# A nanobody against acylphosphatase

Target, acylphosphatase from a Deltaproteobacteria bacterium: MRENDKKAFRFKVTGRVQGVAYRYYAQKKANELGVNGWIRNLSDGSVEGVVEGEEDAAIGFITWCKEGPRMAIVESIDIEPIEVEGFTEFSIKS

Starting nanobody (both chains are numbered sequentially): QVQLVETGGGLVQPGGSLRLSCTASGFTFSNNIATWYRQAPGKQRELVAVIISSGGLTNYTDSVRGRFTISRDNTKNMVYLQMNSLKPEDTAVYYCNVGSPMSWGQGTQVTVSS

Predicted complex (target, then binder):
Amino acid sequence: MRENDKKAFRFKVTGRVQGVAYRYYAQKKANELGVNGWIRNLSDGSVEGVVEGEEDAAIGFITWCKEGPRMAIVESIDIEPIEVEGFTEFSIKS
Amino acid sequence: QVQLVETGGGLVQPGGSLRLSCTASGFTFSNNIATWYRQAPGKQRELVAVIISSGGLTNYTDSVRGRFTISRDNTKNMVYLQMNSLKPEDTAVYYCNVGSPMSWGQGTQVTVSS
Repeated sequence: MRENDKKAFRFKVTGRVQGVAYRYYAQKKANELGVNGWIRNLSDGSVEGVVEGEEDAAIGFITWCKEGPRMAIVESIDIEPIEVEGFTEFSIKS
Repeated sequence: QVQLVETGGGLVQPGGSLRLSCTASGFTFSNNIATWYRQAPGKQRELVAVIISSGGLTNYTDSVRGRFTISRDNTKNMVYLQMNSLKPEDTAVYYCNVGSPMSWGQGTQVTVSS
């Protein structure tokens, strides 16, 4: 059952990841893969968020985050498995 | 300086097995994700397997699912790829990556031929 297969992860991405439309392209990718959650810029220049969805799709989203959009330079990505919360969309937070 | 060293490749017959190893030297273990990629002659590099640092969650490209197993040993800074039931289509140079895709090692050649 799809609900029983859901996984959730908190992620944090560092590098040249703000000012490169990272959050916009992350949201597009999340919608493409059918995953939910949120993403925001942090004051230290990093980007963080949560992704929730079917295991393959959620890992696919995280794999995209490792590369980022064309103008991004990702230096590291930190991932933490978390409990499923039940998100219904993938939103950009400011 | 981060270095990635892949080992364990070789020549095997169809149906055979190989175990690839990847050593990450330098300071790389702030990352929670490790990957194996492969590149066959004349083709683009493709994702093979992914493992998250907790060790509990993995994913594979469809063509290797059920035959390959990715694992990691965080105490030794090692990532592994156990490859069973090898097929000629698995012939490629295999690369690991732990962290940013900015750096690549030399890779390790896997050749599956009778």

Every structure here is a computed model, and every outcome a prediction rather than a measurement.

## The binder's CDR loops

Step 1 swaps M to I at position 102, in CDR3. The starting design, the current lead for now, has no reliable placement on the target, so M102 has no known partners. The swap is predicted to impair binding and is dropped. The placement stays uncertain, leaving no contacts to explain the loss.

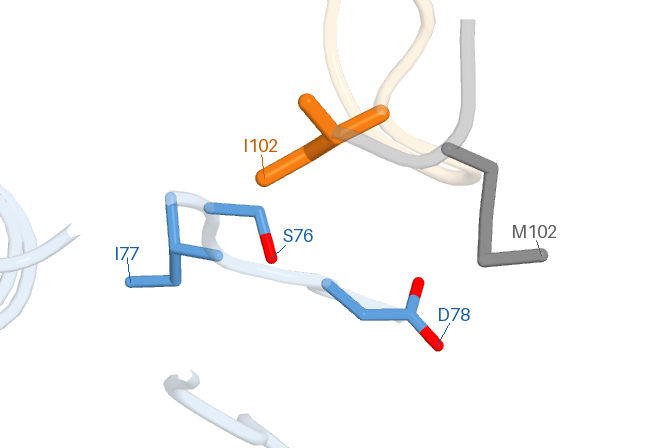
M to I at 102 near target S76, I77 and D78, with old side chains gray, new ones orange and target residues blue. Here and below, any dashes link polar atoms that lie close in one sampled model; a bond that most other predictions lack is treated as absent in the text.

Step 2 combines I to Q at position 33 (CDR1), L to M at 57 (CDR2) and P to K at 101 (CDR3), none with established contacts. In the prediction, the set underperforms the current lead. Docking remains unresolved, and no single swap can be blamed.

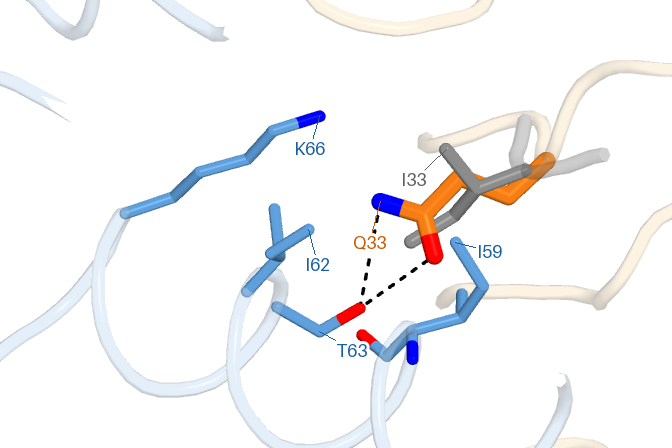
I to Q at 33, with target I59, I62, T63 and K66.

Step 3 tries N to E at position 32, a CDR1 residue with no assigned partner. The computed outcome is negative for binding. Adding an acid yields no dependable complex, so the cause is unclear.

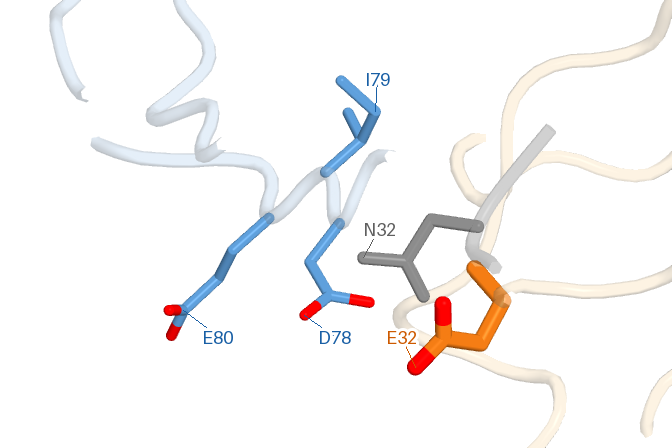
N to E at 32, with target D78, I79 and E80.

Step 4 swaps I to E at position 33, whose contacts are still undefined. The change weakens predicted binding, and the nanobody again finds no settled position.

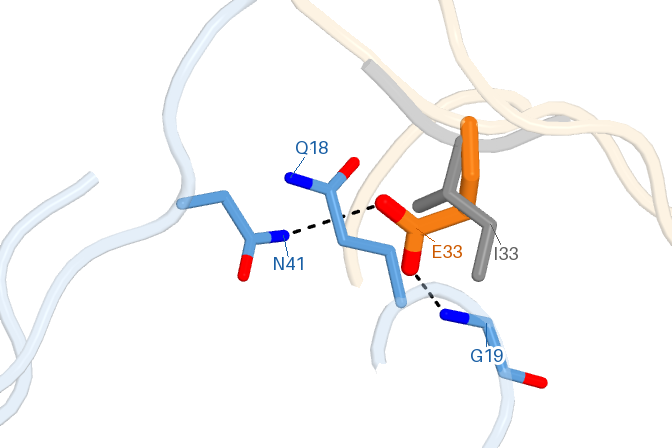
I to E at 33, with target Q18, G19 and N41.

Step 5 puts the opposite charge on the same site, I to K at position 33. This too is predicted to trail the current lead, with no trustworthy placement. Neither charge helps, and the starting sequence stays.

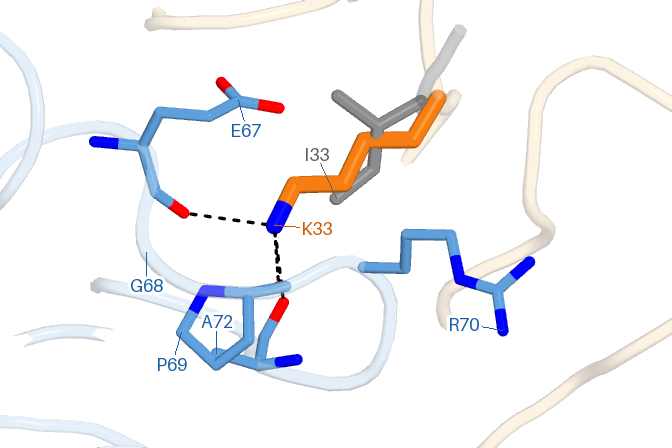
I to K at 33, with target E67, P69 and R70.

## CDR2 and CDR3

Step 6 combines S to G at position 53 and L to F at 57, both in CDR2, with M to I at 102; none has known partners. The computed outcome is positive, and this becomes the current lead. A defined complex appears, with binder F57 against target K7, F9 and P81, while G53 and I102 make no consistent contact. An aromatic ring plausibly suits this largely nonpolar strand surface, but the gain belongs to the set. The swap at 102 was unfavorable alone.

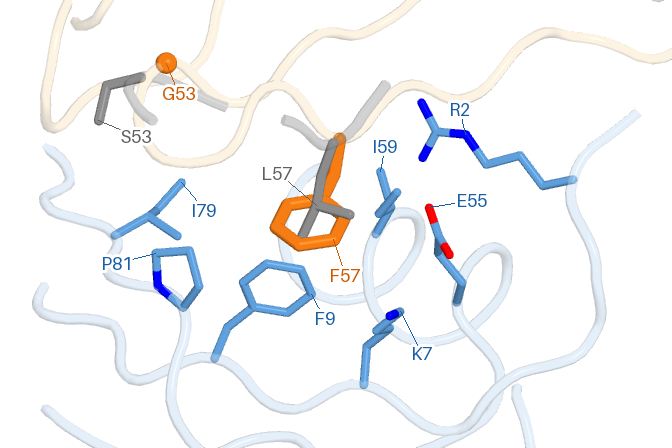
L to F at 57 and S to G at 53, with target K7, F9, I79 and P81.

Step 7 swaps N to H at position 59, where the CDR2 asparagine rests against target D56 and I59. The change boosts predicted binding and is kept. H59 retains both contacts and also touches and hydrogen-bonds to target E55, suggesting that its ring offers both reach and packing surface along this acidic helix. Binder T35 gains a hydrogen bond to target K66, and binder I52 reaches target P81. These gains apparently outweigh lost packing by binder V50 and P101, and the approach of two acids, framework D62 and target D56.

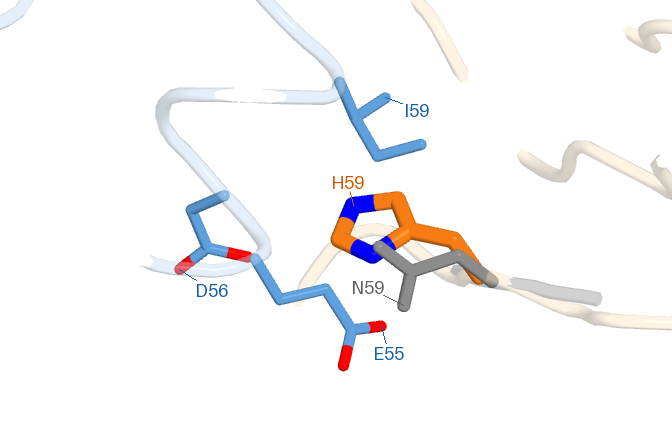
N to H at 59, with target E55, D56 and I59.

Step 8 swaps S to R at position 100, a CDR3 residue touching target S76. The variant is predicted to outperform the current lead and replaces it. R100 keeps that contact and forms no salt bridge. Binder P101 now meets target K66, V74 and S76, while F57 loses target P81. The benefit may come from a better-seated CDR3.

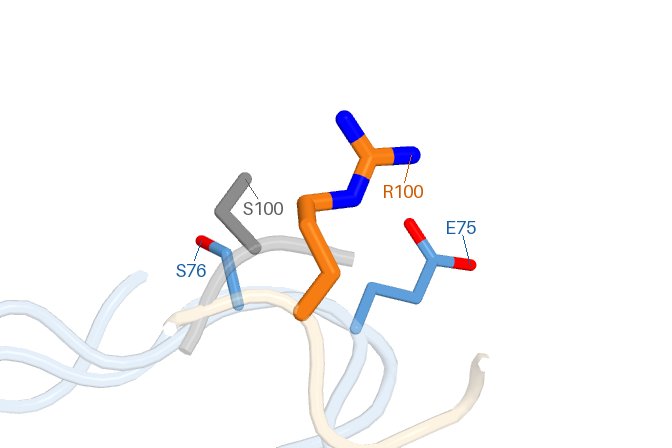
S to R at 100, with target E75 and S76.

## Contacts along the target's helix and strands

Step 9 revisits I to E at position 33, now that the isoleucine lies against target I79. The computed effect on binding is negative, so I33 stays. E33 still touches I79 and adds a salt bridge to target K66, but binder P101 loses target S76 and I77. The ion pair probably cannot repay the cost of putting a charge against a hydrophobic neighbor.

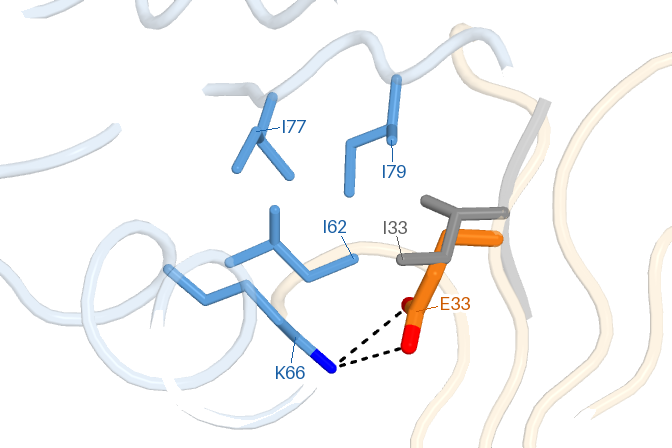
I to E at 33, with target I62, K66, I77 and I79.

Step 10 combines I to V at position 33, F to L at 57 and P to A at 101. The old residues touch, respectively, target I79; K7, F9 and E55; and K66, V74, S76 and I77. Together the swaps sharply impair predicted binding and are discarded. L57 keeps only F9, and A101 touches only target E67. V33 holds I79 and adds a backbone hydrogen bond to K66, and H59 bonds to target D56, but T35 loses its bond to K66. Smaller side chains likely cover too little surface, though their shares cannot be separated.

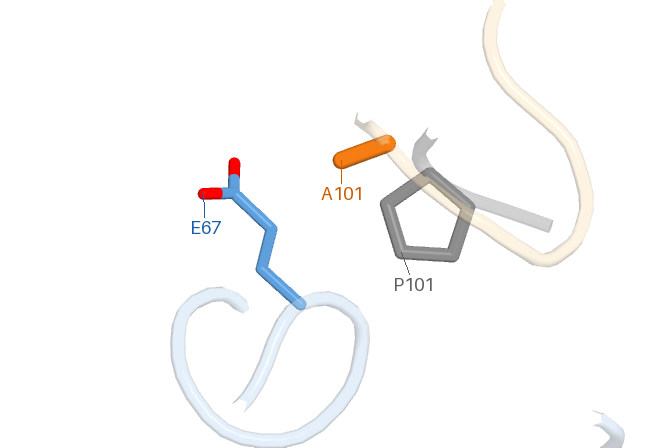
P to A at 101, with target E67.

Step 11 swaps H back to N at position 59, where histidine bonds to target E55 and touches D56 and I59. The reversal is predicted to fall far below the current lead. N59 touches only I59, and the T35 bond to target K66 disappears. Scattered new packing and relief of the acid pairing do not compensate, which supports keeping histidine as an anchor on the helix.

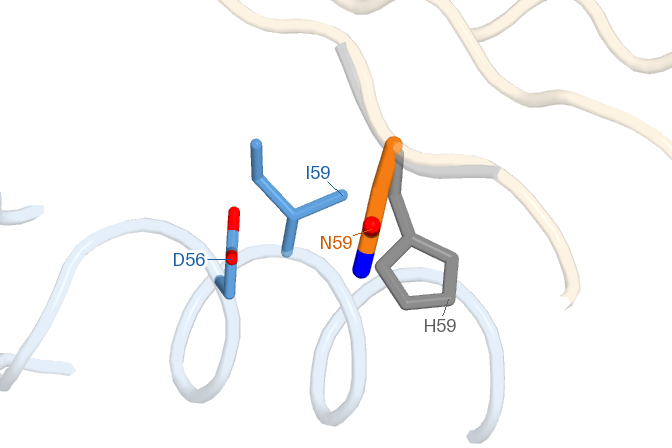
H to N at 59, with target D56 and I59.

Step 12 swaps I to P at position 33, the partner of target I79. The computed outcome is strongly negative. P33 touches target I77 and I79, but the binder shifts, with I52 losing target P81 and F57 losing target K7. Proline's constrained backbone may disturb the neighboring loops, and I33 is retained.

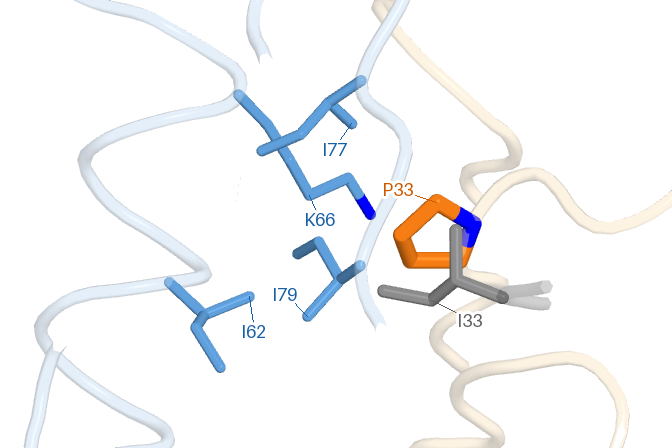
I to P at 33, with target I62, K66, I77 and I79.

Step 13 swaps V to Y at position 50, a CDR2 residue that only grazes target I59. Predicted binding drops steeply, and the swap is rejected. The complex is no longer well defined, perhaps because there is no room for a large ring here.

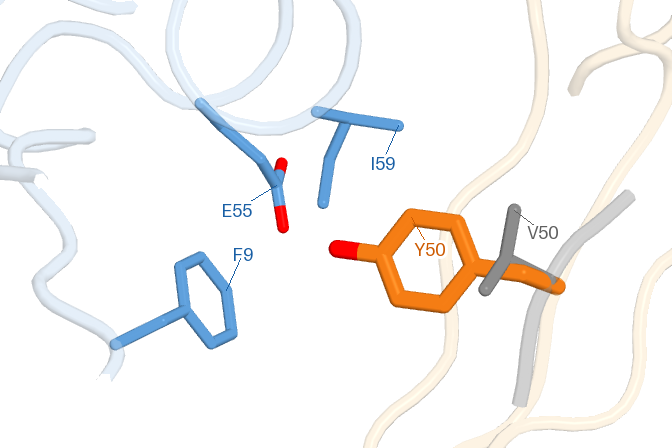
V to Y at 50, with target F9, E55 and I59.

Step 14 swaps F to V at position 57, whose ring covers target K7, F9 and E55. The variant is predicted to underperform the current lead, so F57 stays. V57 reaches only F9, and H59 trades its bond to target E55 for one to D56. Binder L47 and V50 gain some helix packing, but valine, like leucine, seems too small to span the patch.

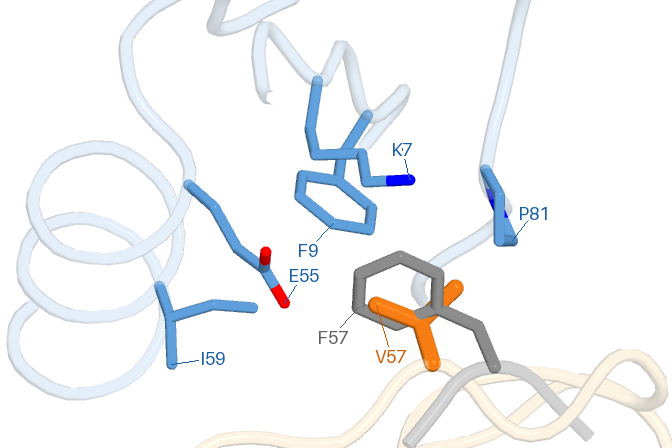
F to V at 57, with target K7, F9, E55, I59 and P81.

## CDR3 and its neighboring loops

Step 15 swaps V to S at position 98, a CDR3 residue in marginal contact with target K66. The computed outcome is positive, making this the current lead. S98 has no lasting target contact, but R100 now forms a salt bridge with target D78, and binder N32 bonds to the backbone of target I77. P101 gives up packing on target K66, V74 and S76. The effect looks indirect: a smaller, polar residue may let the loop settle along the strand.

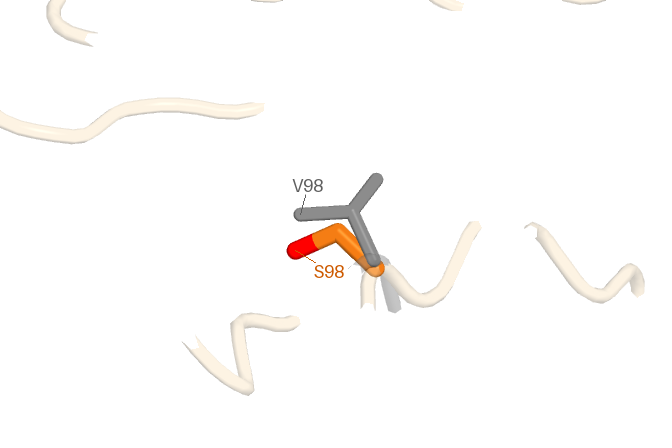
V to S at 98, with no target residue close enough to draw.

Step 16 swaps P to A at position 101, which now just brushes target E75 and S76. The change greatly weakens predicted binding and is dropped. A101 gains a backbone bond to E75, and S98 one to target K66. However, binder N32 loses its bond to the target I79 backbone, N97 its bond to K66, and R100 its packing on S76. Proline probably matters here for holding the loop's shape.

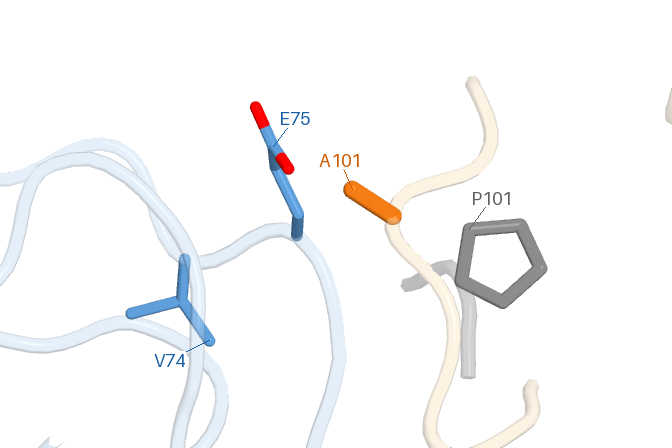
P to A at 101, with target V74 and E75.

Step 17 swaps N to D at position 31, a CDR1 residue at the fringe of target I79. The variant roughly matches the current lead in the prediction and is not adopted. D31 makes the same faint contact, consistent with a peripheral site.

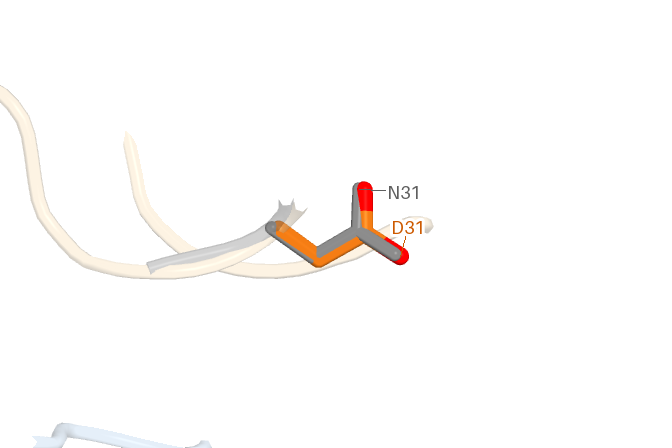
N to D at 31, with no target residue close enough to draw.

Step 18 swaps G to R at position 53, which lightly touches target P81. The computed outcome is strongly negative, and no reliable placement survives. Arginine may crowd the target or strain a turn that needs glycine's flexibility, so G53 stays.

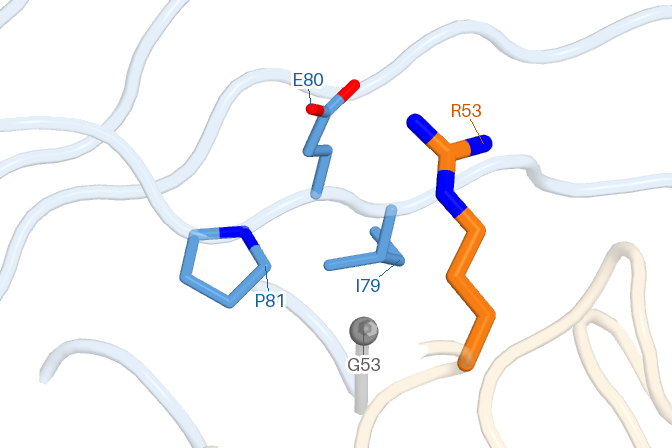
G to R at 53, with target I79, E80 and P81.

Step 19 swaps G to M at position 99, whose backbone hydrogen-bonds to that of target I77. The swap severely impairs predicted binding and is discarded. M99 keeps the bond and touches target K66 and I77, and binder Y37 bonds to K66, but I102 loses target S76 and I77. The added bulk likely pushes the end of CDR3 off the strand.

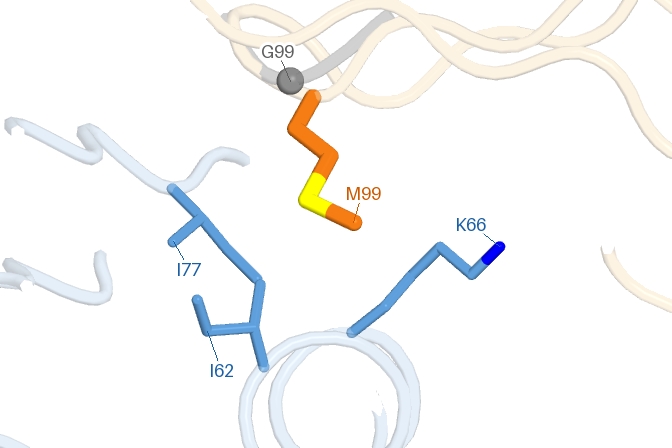
G to M at 99, with target I62, K66 and I77.

## What this target wants

The best design comes from step 15 and carries G53, F57, H59, S98, R100 and I102. It is predicted to bind far better than the start, through a confidently modeled interface.

Final nanobody: QVQLVETGGGLVQPGGSLRLSCTASGFTFSNNIATWYRQAPGKQRELVAVIIGSGGFTHYTDSVRGRFTISRDNTKNMVYLQMNSLKPEDTAVYYCNSGRPISWGQGTQVTVSS

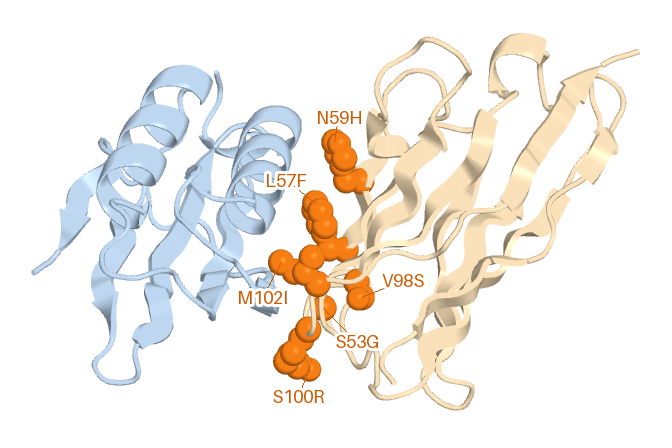
The final complex, with target pale blue, binder pale orange and side chains that differ from the start as orange spheres.

The predictions favor a CDR3 lying along the target strand from E75 to D78. Binder G99 and I102 pair with the backbones of target I77 and E75, and I102 packs against target K66 and V74 through I77. R100 supplies a positive charge for target D78, with proline at 101 and a small polar residue at 98 apparently shaping the loop. Binder N32 adds hydrogen bonds to target D78 and the backbones of I77 and I79.

For the target's nonpolar patch of F9, I79 and P81, the models favor hydrophobic side chains: isoleucine at binder 33 and 52, and an aromatic ring at 57. On the helix they favor histidine at 59 for target E55, with the neutral polar T35 and N97 bonding to target K66. Binder D62 remains near target D56, a possible repulsion never tested on its own.

The predictions disfavor bulky residues at binder 50, 53 and 99, charge or proline at 33, and smaller side chains at 57, 59 and 101. A new salt bridge or hydrogen bond is not expected to help when it costs the surrounding fit.